# Mutating a minibinder against a DUF4275 family protein

The target is a DUF4275 family protein from the Terrabacteria group.

Target sequence: MCNVKKIIRKGEWEMNKDIQFLKELQQELKTQETDGNASPRFWVIKDYRMVPASEKYDSGEDERFFNDGDHVTFHKFSDLKEFLVEYYSVEIDEDQGLRVLVYDEGERFDELWEYVESNLNNDGYFDTAFMKEEGFIVPDTMFLTKEEAKNHLKLNHYHYTSKAHTYAMTAWRAPKVERLLNILETFDWELISTK

Starting binder sequence: MNVIEEAKKGDRKKVLEGQKVMVEKILKELPDGSPQEYFTALAEAFMKQLPEDPTPEDIAFLLINFLRMLGDAREELQ

Every structure and binding outcome here is a prediction from a modelled interface, not a measurement.

## Design 1: G33->Y

What does G33->Y in the binder do to predicted affinity?

Result: It leaves predicted affinity about unchanged. G33 sits in a binder loop and only grazes target D140, while tyrosine finds no lasting partner. Elsewhere, binder V3 gains a contact with target I192, and binder F46 loses one with target L180. The starting sequence remains the running best.

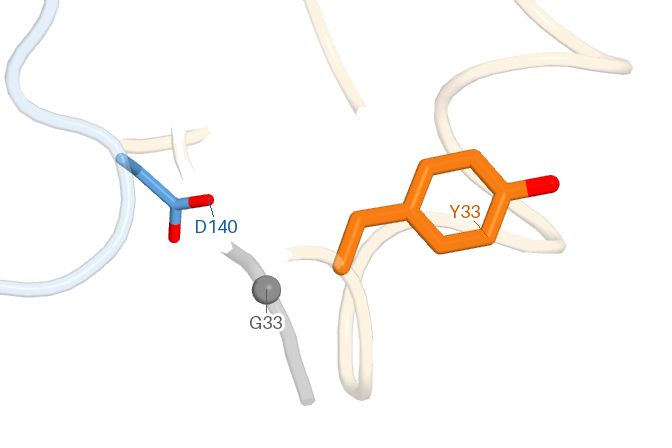
G33->Y near target D140, with the old side chain in gray, the new one in orange and target residues in blue. The close-ups each come from a single predicted structure, whose polar contacts are dashed; the discussion ignores those that don't recur across predictions.

## Design 2: P56->M

Could P56->M weaken the modelled interaction?

Result: Yes, it is predicted to weaken it. P56, in binder helix 3, rests against target F187 and L191. The methionine variant cannot be placed reliably, so its contacts are unknown. Proline's compact, rigid ring may fit this hydrophobic patch or shape the helix in a way a flexible chain cannot.

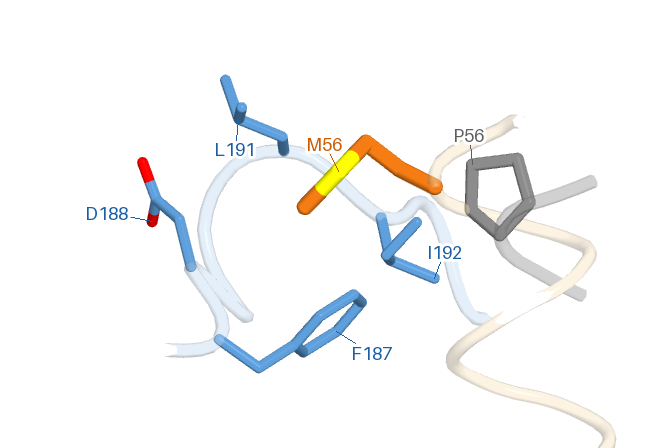
P56->M with target F187, D188, L191 and I192.

## Design 3: E44->Y

Can I order E44->Y without expecting to lose binding?

Result: No, predicted binding drops sharply. E44, in binder helix 2, lies against target K176, and tyrosine leaves the complex without a dependable model. Although no salt bridge is modelled for E44, its negative charge may suit the neighbouring lysine better than a bulky, neutral ring does.

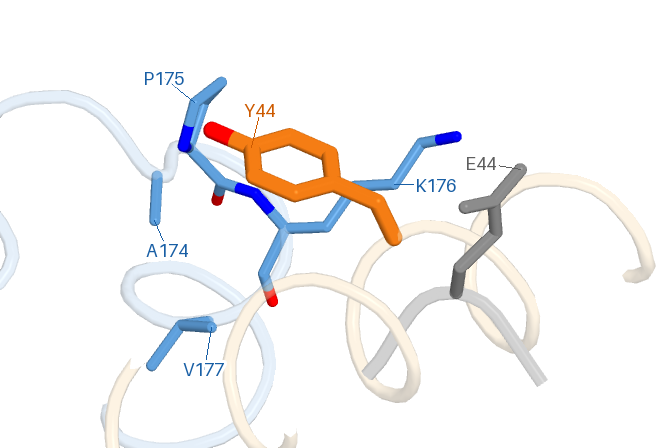
E44->Y overlaid on the earlier pose, with target A174, P175, K176 and V177.

## Design 4: L63->W

How does L63->W affect predicted affinity?

Result: It lowers predicted affinity greatly. L63, in binder helix 3, nestles among target I183, L184, F187 and W189. No trustworthy arrangement emerges with tryptophan. Both side chains are hydrophobic, so the likely difficulty is fitting a large double ring among these neighbours.

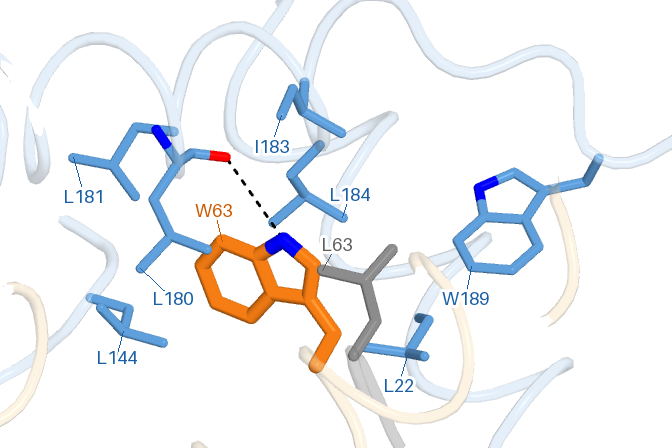
L63->W with target L22, L180, I183, L184 and W189.

## Design 5: A43->W

Could A43->W weaken the predicted interaction?

Result: Yes, and the predicted loss is large. A43, in binder helix 2, touches target K176, V177 and L180, whereas the variant's position on the target is uncertain. Where a lone methyl group already reaches the target, there is probably too little room for tryptophan.

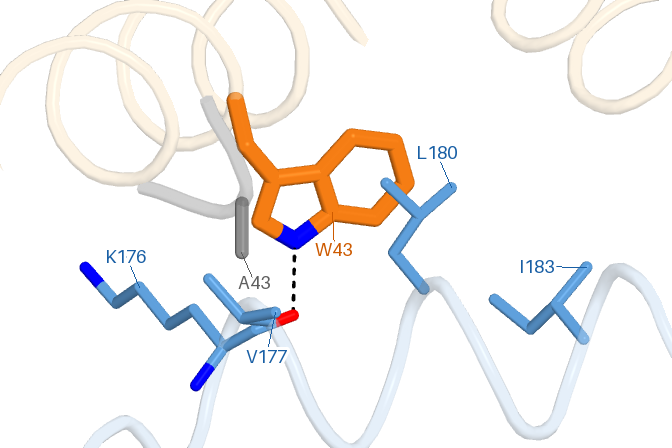
A43->W with target K176, V177, L180 and I183.

## Design 6: E44->W

Can I make E44->W and expect to keep binding?

Result: No, binding is predicted to fall steeply. Replacing the helix 2 glutamate beside target K176 again gives no reliable complex. Tryptophan and tyrosine both remove a charge and add an aromatic ring, so these designs cannot tell us which change does the harm.

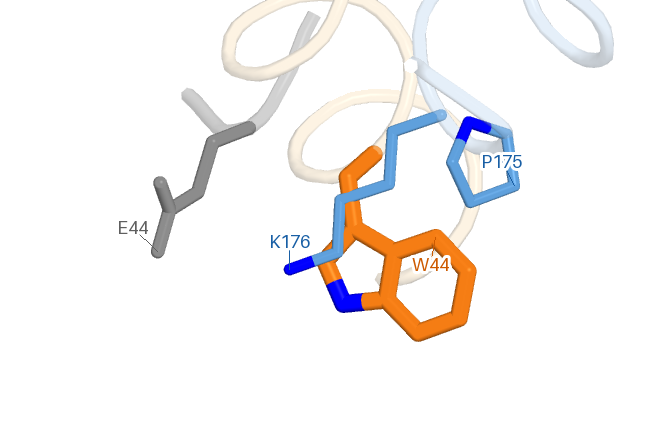
E44->W overlaid on the earlier pose, with target P175 and K176.

## Design 7: F39->S

What does F39->S do to computed affinity?

Result: It lowers computed affinity. F39, in binder helix 2, sets its ring against target F42, M142, L144 and V177. Serine keeps only M142 and V177, and the binder shifts on the target. A short, polar side chain probably leaves this hydrophobic pocket underfilled. The starting sequence is still the running best.

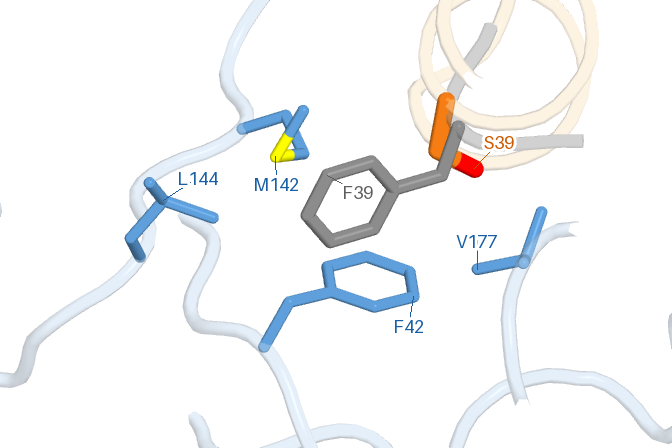
F39->S with target F42, M142, L144 and V177.

## Design 8: L67->V

Could L67->V loosen the modelled interaction?

Result: Unlikely; it is predicted to strengthen it. L67, in binder helix 3, touches target D18, F21 and L22. Valine keeps the hydrophobic F21 and L22 and no longer reaches the charged D18.

Elsewhere, binder T40 meets target V177 and binder R74 meets target F143. Binder A43 loses target K176 and L180, and binder F46 also loses L180. The shorter side chain may let the helices settle more comfortably. This design becomes the running best.

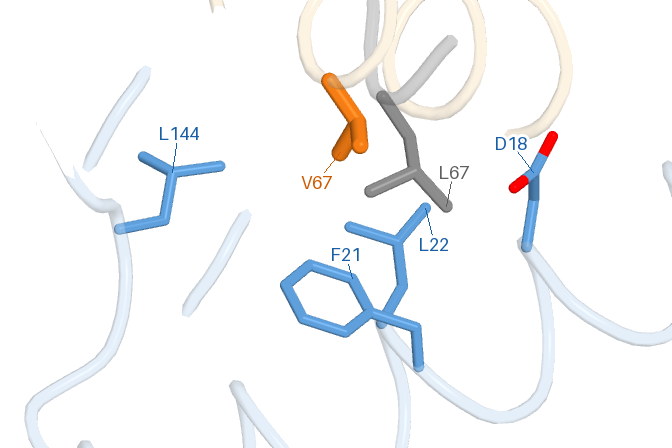
L67->V with target D18, F21, L22 and L144.

## Design 9: K48->D

Can I add K48->D without losing predicted binding?

Result: Yes, binding is expected to improve. K48, in binder helix 2, only brushes target K176, bringing like charges near each other. Aspartate forms a salt bridge with that lysine, plausibly turning repulsion into attraction. The gain comes even though binder P35 loses target F42 and binder Q36 loses target W172. The running best is now L67->V + K48->D.

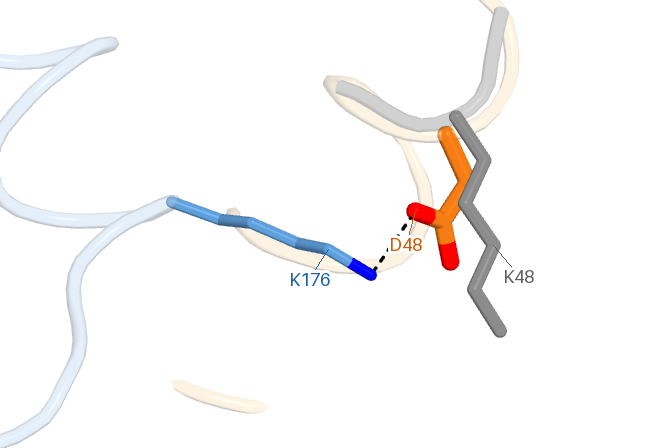
K48->D with target K176.

## Design 10: Q78->R

What effect does Q78->R have on predicted affinity?

Result: Predicted affinity stays about the same. The binder's last residue lies against target D140 as either glutamine or arginine. Arginine could in principle pair with that aspartate, but no salt bridge appears, perhaps because the chain end is mobile. The mutation is not carried forward.

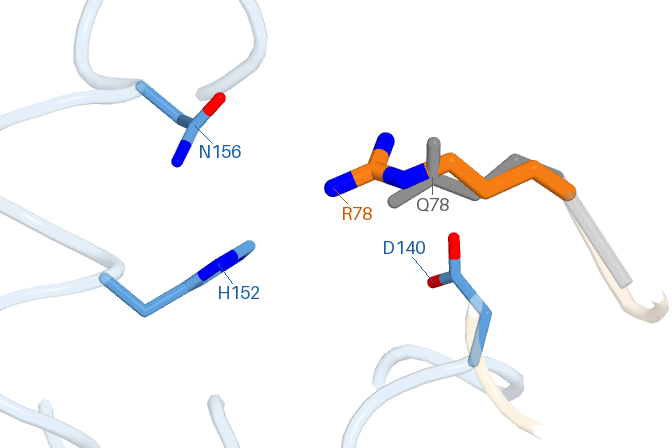
Q78->R with target D140, H152 and N156.

## Design 11: K9->I

Might K9->I weaken the computed interaction?

Result: Unlikely; it is predicted to stay similar. Neither lysine nor isoleucine makes a persistent target contact from this spot in binder helix 1. A hydrophobic side chain presumably adds little when it has no surface to cover. The running best keeps K9.

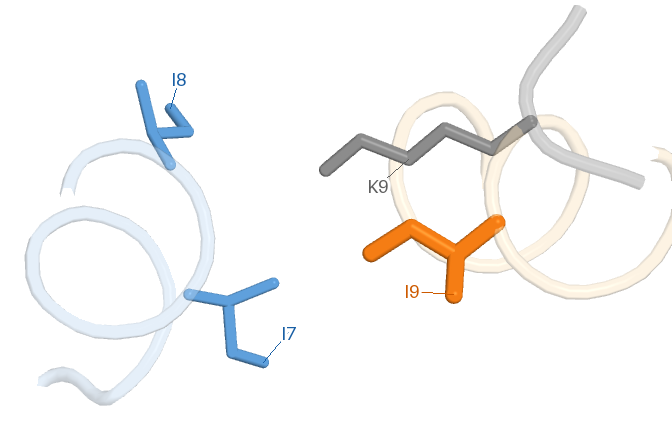
K9->I with target I7 and I8.

## Design 12: F39->Y

Can I order F39->Y and expect binding to hold?

Result: No, predicted binding drops. In the running best, binder F39 contacts target F42, M142, L144, V177 and L181; tyrosine retains only M142. The binder shifts, and its P35, Y38 and A43 lose target P139, M142 and V177 respectively, although its L63 gains target L22.

The added hydroxyl is probably hard to accommodate in a nonpolar pocket. Together with the serine result, this suggests that the site favors both the size and the hydrophobicity of phenylalanine, which stays.

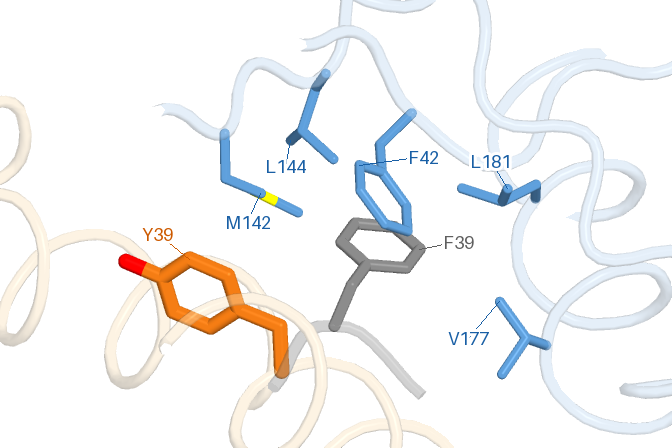
F39->Y with target F42, M142, L144, V177 and L181.

## Design 13: E44->W

What does E44->W do to predicted affinity now that the binder carries V67 and D48?

Result: It again lowers predicted affinity sharply. Binder E44 still leans on target K176 in the running best, and the tryptophan variant has no credible placement. The additional acid at binder position 48 evidently does not make this replacement tolerable.

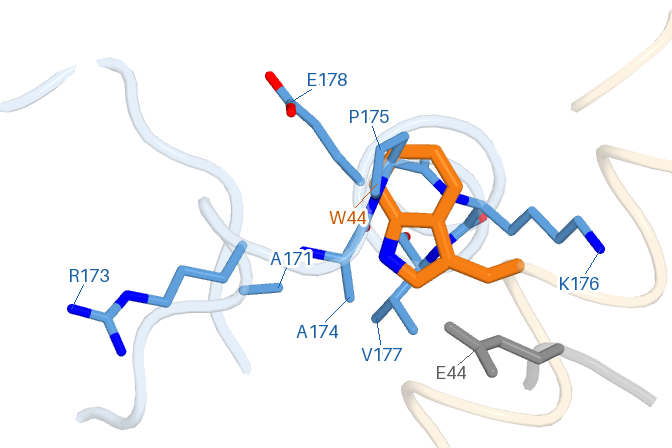
E44->W overlaid on the earlier pose, with target residues including A174, P175, K176 and V177.

## Design 14: M47->I

Could M47->I weaken the predicted interaction?

Result: Probably not; the prediction is about the same. Methionine and isoleucine both reach target K176, R179 and L180 from binder helix 2. Either seems able to cover the leucine and the nonpolar stems of the two basic residues. The running best retains M47.

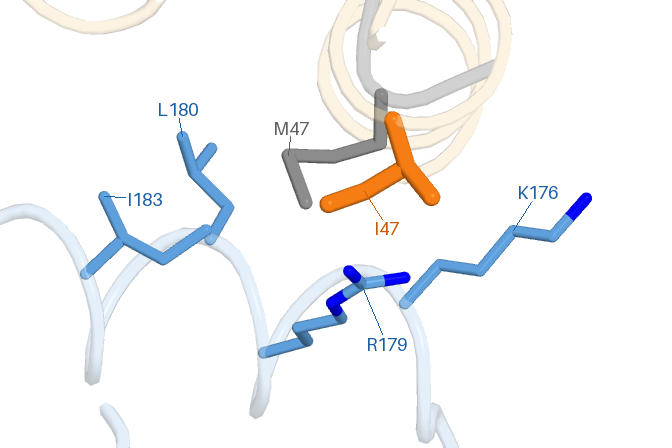
M47->I with target K176, R179, L180 and I183.

## Design 15: E5->S

Can I use E5->S without giving up predicted binding?

Result: Yes, binding is expected to hold steady. Position 5, in binder helix 1, has no stable target contact before or after. The salt bridge between binder R74 and target E148 disappears without an evident cost, a change the local contacts do not explain. The mutation is not kept.

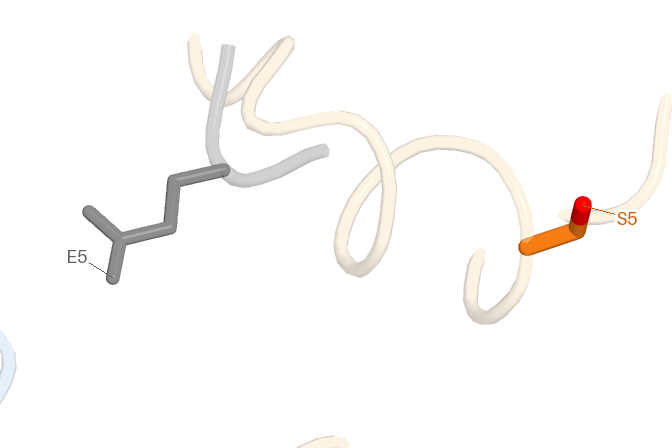
E5->S, with the old binder overlaid on the new pose and no target residue close enough to draw.

## Design 16: E6->V

How does E6->V change modelled affinity?

Result: It leaves modelled affinity essentially where it is. Neither glutamate nor valine engages the target consistently here. As at binder positions 5 and 9, removing a charge from this part of helix 1 seems to matter little. The running best is unchanged.

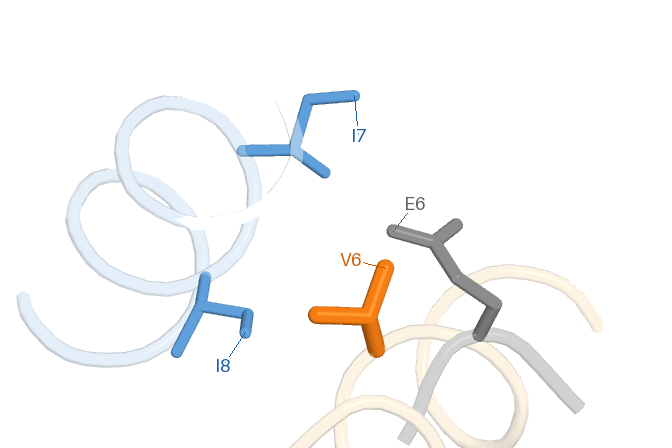
E6->V, with the old binder overlaid on the new pose, near target I7 and I8.

## Design 17: T40->D

Could T40->D weaken the modelled interaction?

Result: Yes, weaker binding is predicted. T40, in binder helix 2, rests on target V177. Aspartate keeps that contact, but the binder moves and its P35 loses target P139. Threonine offers valine a methyl group, whereas a carboxylate is probably costly to press against a nonpolar neighbour. T40 stays.

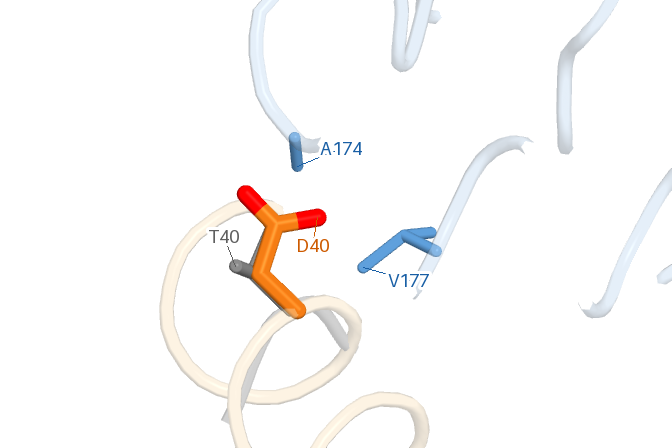
T40->D with target A174 and V177.

## Design 18: L63->A

Can I order L63->A without expecting a loss of binding?

Result: Yes, predicted binding improves. From binder helix 3, leucine contacts target I183, L184, F187 and W189, while alanine touches W189 and L22. Binder M47, I59 and I64 gain target I183, W189 and F21 respectively. In exchange, binder F39, A60 and V67 lose target M142, F187 and L22 respectively.

Since tryptophan fares far worse at this position, a reasonable inference is that space is tight and a small residue lets its neighbours fit more closely. The mutation joins the running best.

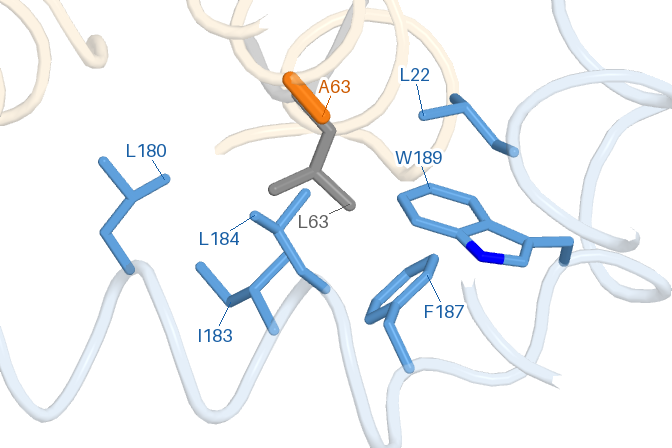
L63->A with target L22, I183, L184, F187 and W189.

## K48->D + L63->A + L67->V

The best design overall carries these three mutations. It is predicted to bind far better than the start, and its interface is modelled with confidence.

Final binder sequence: MNVIEEAKKGDRKKVLEGQKVMVEKILKELPDGSPQEYFTALAEAFMDQLPEDPTPEDIAFLAINFVRMLGDAREELQ

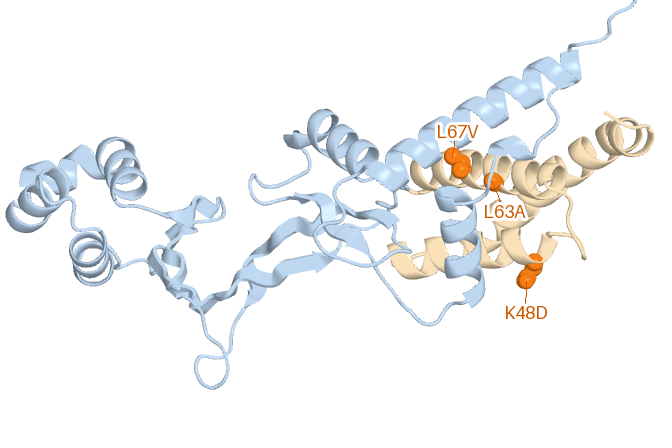
The whole final complex, with the target in pale blue, the binder in pale orange and the side chains of K48->D + L63->A + L67->V as orange spheres.

## What this target wants from a binder

The predictions favor a closely fitted hydrophobic face built from binder helices 2 and 3. Helix 2 does best with phenylalanine at 39, against target F42, L144, V177 and L181, and with T40 and a small A43 beside target V177. Position 47 accepts methionine or isoleucine. On helix 3, compact residues are favored: proline at 56 against target F187 and L191, alanine at 63 against target L22 and W189, and valine at 67 against target F21 and L144.

Near target K176, the predictions favor acids at binder positions 44 and 48. Binder R68 and R74 also form salt bridges in the final model, with target D18 and E148 respectively, though neither arginine is tested by mutation.

The changes to avoid in the binder are tryptophan at 43 or 63, large aromatics at 44, serine or tyrosine at 39, aspartate at 40 and methionine at 56. The mutations tried at 5, 6, 9, 33 and 78 make little predicted difference.